A nanobody against a rhodanese domain from Psittacicella

The surface that this nanobody covered, on a rhodanese domain-containing protein from Psittacicella, was made of two helical stretches and the loops beside them. One helix presented a pair of acidic side chains, the other an alanine and a lysine, and a loop contributed a tyrosine and an arginine. All structures and outcomes here were computed, so each verdict came from a model of the interface rather than an experiment.

Target sequence: MSRLQQVKTISIQEVTKLLDENANICLFDMRTEDEYIAAHIPGAVHLTAENFHEEAEHFDENTMIIFYCYRGNASKVQALDLMAQGVENVYSMDGGITAWAKEGYQLVTG

Starting nanobody: QVQLQESGGGLVQAGGSLRLSCAASGSTDDIDRMGWYRQAPGKQREFVAISLFGVESSAGSVKGRFTISRDNAKNTVYLQMNSLEPEDTAVYYCNVDTEDGEYWGQGTQVTVSA

A model of the two together, with the target as the first chain:
């Protein structure tokens, strides 16, 4: 099974730019539902199989699929898994929500 | 290496309050996240509260009753637990995340009697 490739990563700064531009992205929070509700990146969707499927109904070939977790490690595994399934435009956000918060970017509840 | 010491647990009647503390020592320069989790007998460990770079928030199930706070000078996080219910009975664990790893305390028992 040689499905694994080099993981594609994206910086928190590039993610903030994409969010500000209202770019064609989908940002998934891989942490638990309670952790997501307590604090998450604005516009992020909590990753479940159902939520991924619902968002995926709107993906096109240009949609950037971006995963984040606490520090960017588990999200690399998730991105590689999707790439092994043939999804090309998948990224892991470097540093996760920890780096995001450390740089002072906004977090929301709910 | 980071060492964690929880304190403040115990037995309390429903409606009562407790304040948990968790002091971090050792290589504490790179602590990013401090938080609280709990595990009741026969259940999975669940998130309670987080302190992450000035963001302090609690799980929905304890929101309004539990408040996390953090003293960065002492590398200590607190959990103020008010309006306690028997369902809050659990071992409460301090959790700390640093650049070199995640650390867990040994836990402190909180028991809430009817």
């Amino acid at each position: 099974m040689s499905r694994l490739q080099q993981v594609k990563t994206i910086s928190i700064q590039e993610v903030t730019k994409l969010l500000d531009e209202n770019a064609n992205i989908c940002l998934f929070d891989m942490r638990t539902e309670d952790e997501y509700i307590a604090a998450h990146i604005p516009g992020a969707v909590h990753l479940t199989a159902e939520n991924f499927h619902e968002e995926a109904e709107h993906f096109d070939e240009n949609t950037m699929i971006i995963f984040y977790c606490y520090r960017g490690n588990a999200s690399k595994v998730q991105a590689l898994d999707l790439m092994a399934q043939g999804v090309e435009n998948v990224y892991s956000m470097d540093g996760g929500i920890t780096a995001w918060a450390k740089e002072g970017y906004q977090l929301v509840t709910g | 290496q980071v060492q964690l010491q929880e304190s403040g647990g115990g037995l309390v009647q429903a409606g009562g309050s407790l304040r948990l503390s968790c002091a971090a020592s050792g290589s504490t320069d790179d602590i990013d996240r401090m938080g609280w989790y709990r595990q009741a007998p026969g259940k999975q460990r669940e998130f309670v509260a987080i302190s992450l770079f000035g963001v302090e928030s609690s799980a929905g199930s304890v929101k309004g009753r539990f408040t996390i706070s953090r003293d960065n000078a002492k590398n200590t996080v607190y959990l103020q637990m008010n309006s306690l219910e028997p369902e809050d009975t659990a071992v409460y664990y301090c959790n700390v995340d640093t650049e070199d790893g995640e650390y867990w305390g040994q836990g402190t028992q909180v028991t809430v009697s009817a």

Residues are numbered sequentially along each chain, not by an antibody scheme. At the start, the binder's framework and CDR2 lay against the target's Asp34, Glu35 and Ala38, and CDR2 also reached the target's Tyr70, Ala101, Lys102 and Leu107. CDR1 and CDR3 met the target's Tyr70, Arg71, Thr98 and Lys102. Each new design was made from the best so far, the working design, and compared with it.

Where the binder's Ser57 in CDR2 was mutated to Gly, predicted affinity climbed. The serine had rested against the target's Ala38 and hydrogen bonded to its backbone, whereas glycine only grazed it. However, the backbone of the binder's Gly60 gained a hydrogen bond to the target's Asp34. Removing the side chain may have let this segment settle more comfortably against the helix. This became the working design.

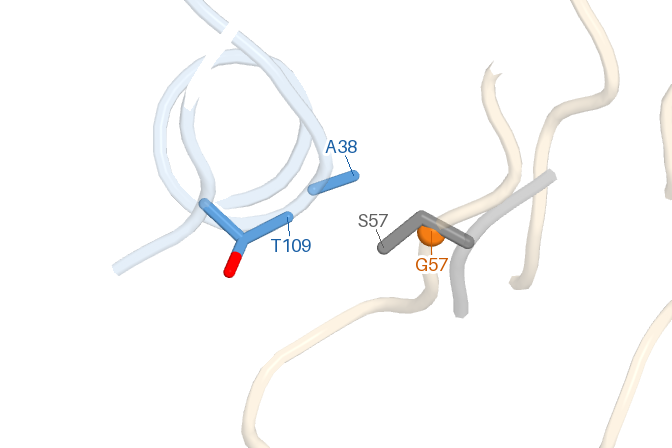
Ser57 to Gly near the target's Ala38 and Thr109, with the old side chain in gray, the new residue in orange and the target's residues in blue. These views use one predicted model apiece and draw its polar contacts as dashes; the text goes by what most predictions agree on, which may be fewer bonds.

Mutating Arg33 to Lys in CDR1 brought a large predicted loss in complex formation. Lysine kept the charge and still lay against the target's Tyr70, but the bond from the binder's Gly60 to the target's Asp34 disappeared. Arginine's flat guanidinium group often suits an aromatic neighbor, so shape may have mattered here. Arg33 stayed.

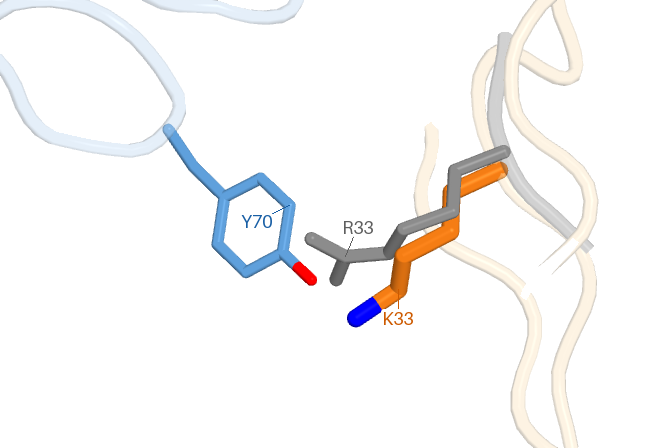
Arg33 to Lys beside the target's Tyr70.

Asp97 to Ile, in CDR3, was expected to weaken the complex severely. The aspartate had formed a salt bridge with the target's Arg71, and with isoleucine the binder could not be placed reliably at all. A branched hydrocarbon offers an arginine no counter-charge, which was the likely trouble.

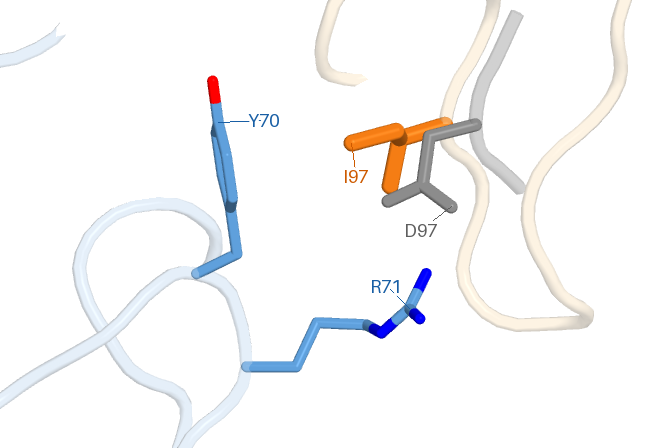
Asp97 to Ile with the target's Tyr70 and Arg71.

Modelling Phe53 to Gln in CDR2 suggested much poorer binding. The ring had covered the target's Ala101 and Lys102, whose methyl group and long aliphatic stem make a reasonable seat for a flat, nonpolar face. The glutamine variant gave no trustworthy arrangement of the complex, so I can only infer that a polar amide was a poor substitute.

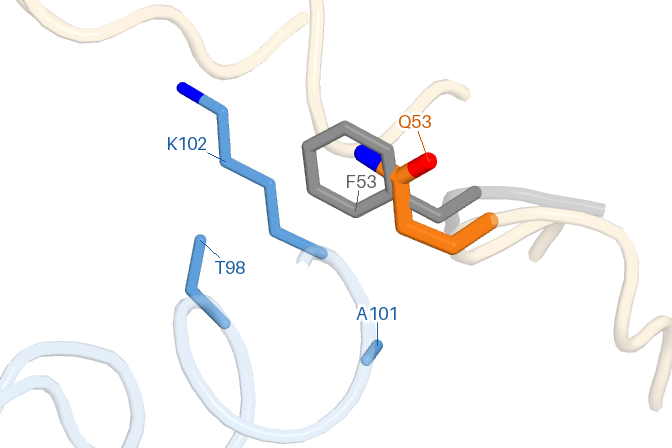
Phe53 to Gln with the target's Thr98, Ala101 and Lys102.

The binder with Leu52 to Tyr, also in CDR2, was predicted to bind far less avidly than the working design. Leucine had nestled against the target's Ile97 and Ala101, and with tyrosine the docking became uncertain. A rigid ring carrying a hydroxyl was perhaps too bulky for that small hydrophobic patch. The working design still carried only Gly57.

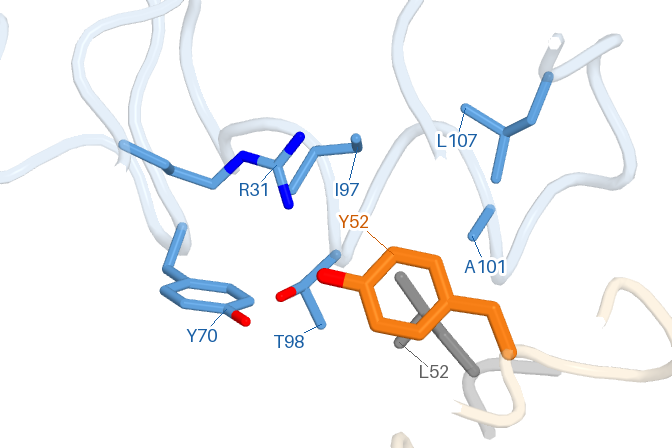
Leu52 to Tyr among the target's Arg31, Tyr70, Ile97, Thr98, Ala101 and Leu107.

When Leu52 to Met and Phe53 to Tyr were made together, modelled affinity rose. The partners were unchanged: Met52 lay against the target's Ile97 and Ala101, and Tyr53 against its Ala101 and Lys102. Methionine is hydrophobic but flexible, and tyrosine preserves the aromatic face, so either might have refined the fit. Neither could be credited alone, and both entered the working design.

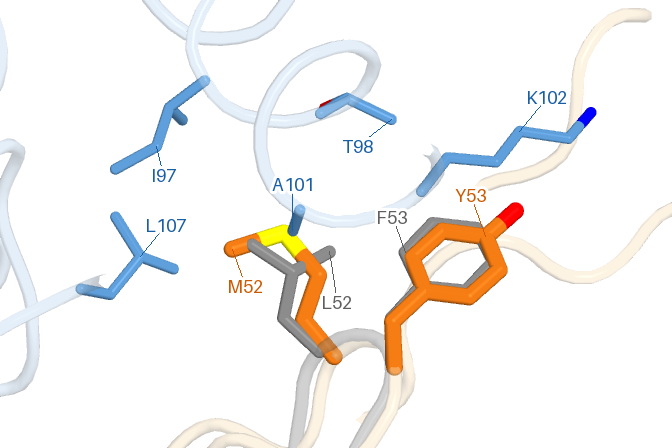
Leu52 to Met and Phe53 to Tyr with the target's Ile97, Thr98, Ala101, Lys102 and Leu107.

For Val55 to Ile in CDR2 combined with Asp97 to Leu in CDR3, the computed consequence was a large loss. Ile55 touched the target's Leu107 just as valine had. Leu97 leaned on the target's Arg71 but could not form the salt bridge. Given the earlier isoleucine at 97, I suspect the missing charge, although the two mutations were not separated. Neither was kept.

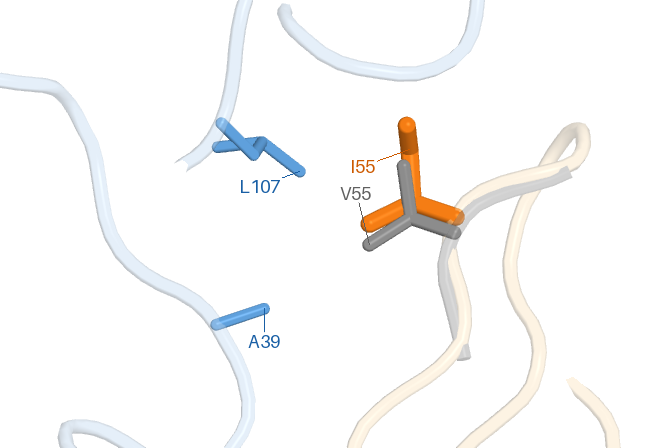
Val55 to Ile near the target's Ala39 and Leu107.

Ala59 to His, in CDR2, was expected to destabilize the complex greatly. Histidine sat against the target's Asp34, as alanine had, but the neighboring Gly60 lost its hydrogen bond to that aspartate. The more distant salt bridge from the binder's Glu99 to the target's Lys102 also vanished. The ring may have nudged the whole binder out of position.

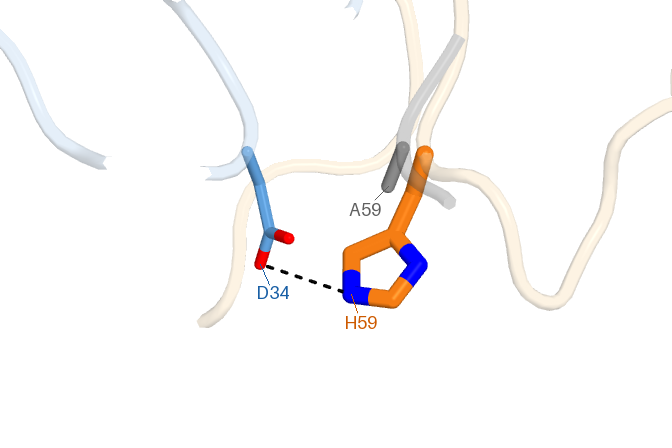
Ala59 to His beside the target's Asp34.

The calculation for Tyr53 to Gln pointed to far weaker binding. The tyrosine had lain across the target's Ala101 and Lys102, and once again glutamine left the binder without a dependable placement. Seeing this with either leucine or methionine at 52 strengthened the inference that position 53 needed a broad packing surface.

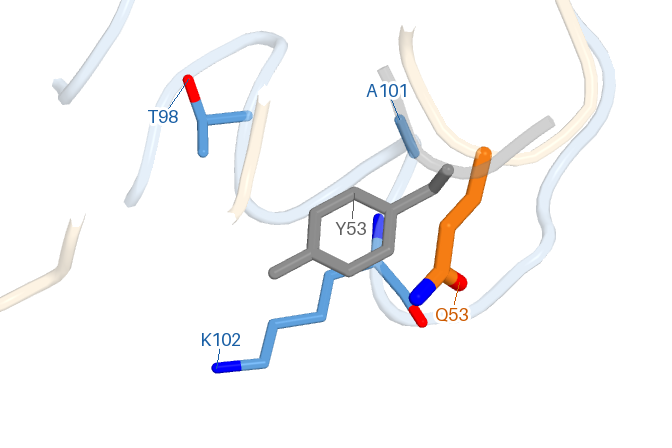
Tyr53 to Gln with the target's Thr98, Ala101 and Lys102.

With Ile50 to Met in CDR2, the binder was predicted to hold the target more tightly than the working design did. Isoleucine had pressed against the target's Tyr70, while methionine made only glancing contact with its Ala38 and Ala39. Those contacts did not explain the gain, though an unbranched chain may have been easier to accommodate. Met50 joined Met52, Tyr53 and Gly57 in the working design.

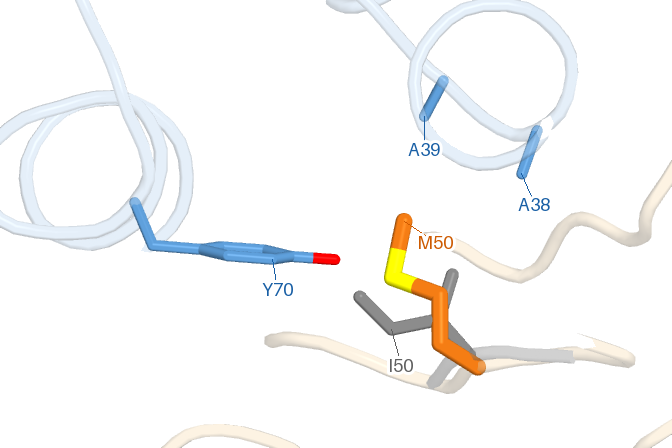
Ile50 to Met with the target's Ala38, Ala39 and Tyr70.

Where Asp97 was mutated to Gln, predicted affinity fell. Glutamine merely brushed the target's Tyr70 and Arg71, and a new hydrogen bond from the binder's Arg33 to that tyrosine did not make up for the lost salt bridge. The penalty was milder than with the hydrophobic replacements, although the backgrounds differed. Polarity apparently could not stand in for charge, and Asp97 stayed.

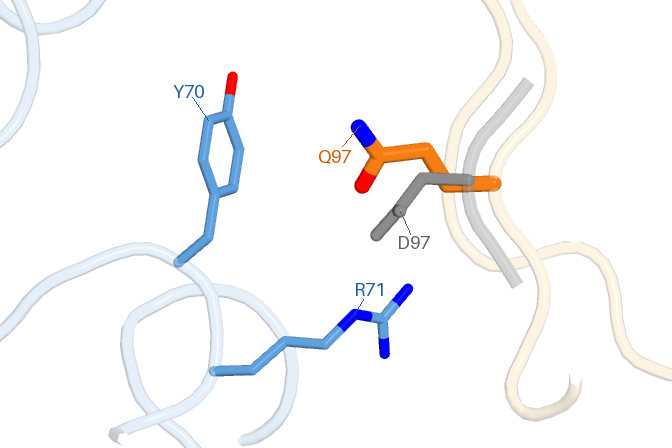
Asp97 to Gln with the target's Tyr70 and Arg71.

Pairing Tyr53 to Leu in CDR2 with Glu99 to Gln in CDR3 produced a steep computed loss. Leu53 contacted the target's Thr98, Ala101 and Lys102, but Gln99 gave up the salt bridge to Lys102 and only skimmed it and Arg71. The binder's Asp32 paired with that lysine instead, and both Met50 and Met52 met the target's Tyr70. These new contacts were evidently no compensation, and the cost could have come from the ring, the charge or both.

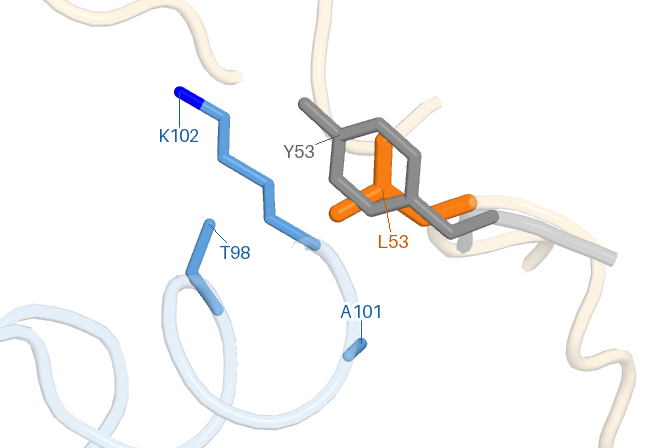
Tyr53 to Leu with the target's Thr98, Ala101 and Lys102.

Gly54 to Lys, in CDR2, was expected to leave the complex about as stable as before. Neither residue had a lasting contact with the target, so the lysine probably pointed into solvent. The binder's Met50 picked up contact with the target's Tyr70 without evident benefit, and the working design kept its glycine.

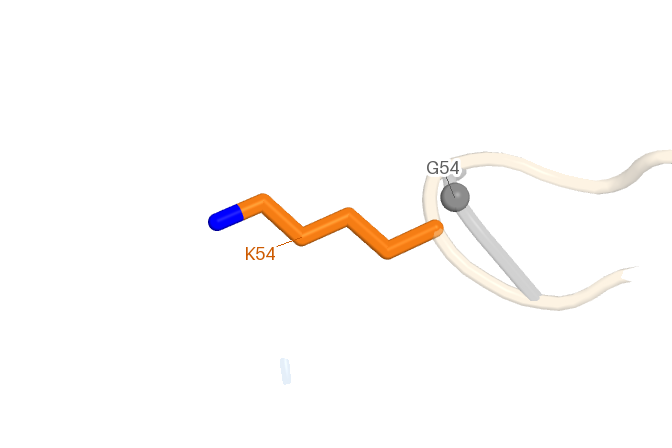
Gly54 to Lys, with no target residue near enough to be drawn.

Modelling the binder's Thr98 to Trp in CDR3 indicated much poorer binding. Threonine had hydrogen bonded through its backbone to the target's Arg71, which tryptophan scarcely reached. The adjacent Glu99 also lost its salt bridge to the target's Lys102. Since a backbone bond depends on the path of the loop, the large indole probably displaced CDR3.

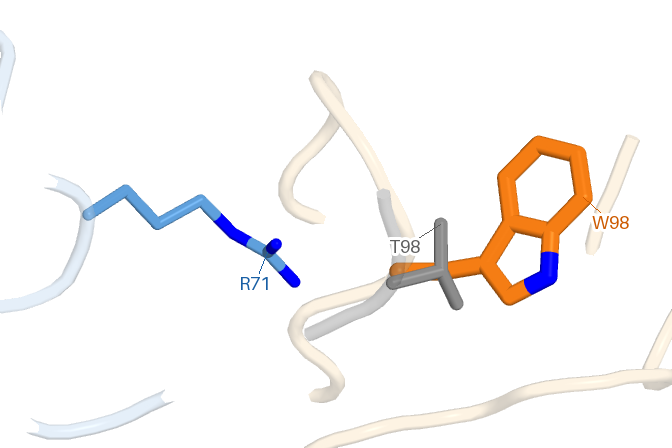
The binder's Thr98 to Trp near the target's Arg71.

The binder carrying Arg33 to Glu in CDR1 was predicted to bind much less avidly than the working design. Glutamate kept contact with the target's Tyr70 and added a hydrogen bond to it. The binder's Asp97 also touched and hydrogen bonded to that tyrosine, and Met50 met the target's Ala38, but the framework's Tyr37 lost its hydrogen bond to the target's Glu35. Because lysine had also fared badly, charge reversal was unlikely to be the whole story. Both replacements cost a bond elsewhere, suggesting that arginine helped seat the binder.

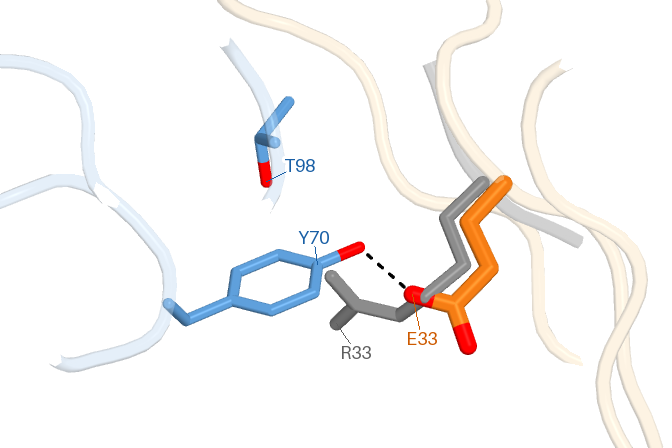
Arg33 to Glu with the target's Tyr70 and Thr98.

Where Tyr53 to Trp and Ala59 to Lys were combined in CDR2, modelled affinity was roughly preserved. Tryptophan maintained the aromatic contact with the target's Ala101 and Lys102, and the binder's Met50 touched the target's Tyr70. Lys59 lay against the target's Asp34 and formed a salt bridge with it, while Gly60 lost its bond there. Unlike the histidine, the flexible, charged lysine may have repaid that loss, although opposing effects of the two mutations could not be excluded. Neither was carried forward.

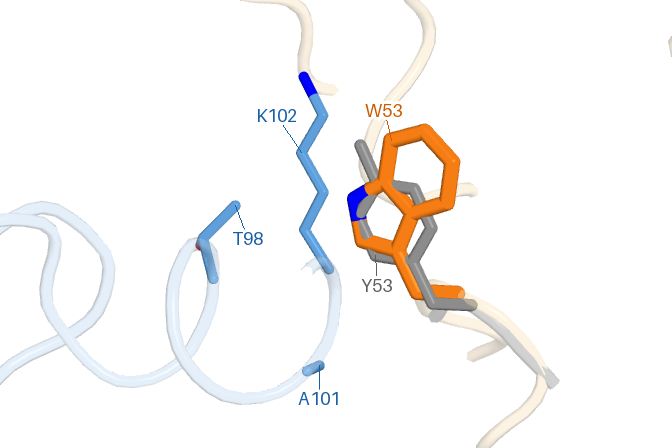
Tyr53 to Trp with the target's Thr98, Ala101 and Lys102.

The best design overall therefore carried Ile50 to Met, Leu52 to Met, Phe53 to Tyr and Ser57 to Gly, all in CDR2. It was predicted to bind far better than the starting nanobody, with a confidently modelled interface.

Final nanobody: QVQLQESGGGLVQAGGSLRLSCAASGSTDDIDRMGWYRQAPGKQREFVAMSMYGVEGSAGSVKGRFTISRDNAKNTVYLQMNSLEPEDTAVYYCNVDTEDGEYWGQGTQVTVSA

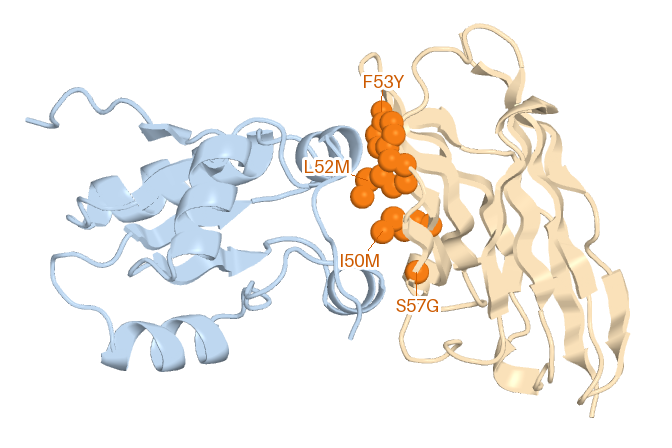
The whole final complex, with the target in pale blue, the binder in pale orange and the side chains that differ from the start as orange spheres.

For this target, the predictions favored acidic binder residues facing its basic ones, with Asp32 and Asp97 at Arg71 and Glu99 at Lys102. The evidence was clearest for Asp97, where every uncharged replacement came with a loss. They also favored keeping the binder's Thr98 for its backbone bond to the target's Arg71, and Arg33 against the target's Tyr70. In CDR2 they preferred an aromatic ring at 53 over the target's Ala101 and Lys102, a pliable hydrophobic chain at 52 against its Ile97 and Ala101, and methionine at 50, with Val55 retained at its Leu107. Along the target's acidic helix, they favored glycine at binder position 57 and alanine, or possibly lysine, at 59, while the framework's Tyr37 and Phe47 supplied contacts that were never varied. The binder substitutions they argued against were lysine or glutamate at 33, tyrosine at 52, glutamine at 53, histidine at 59, tryptophan at 98 and removal of the charge at 97.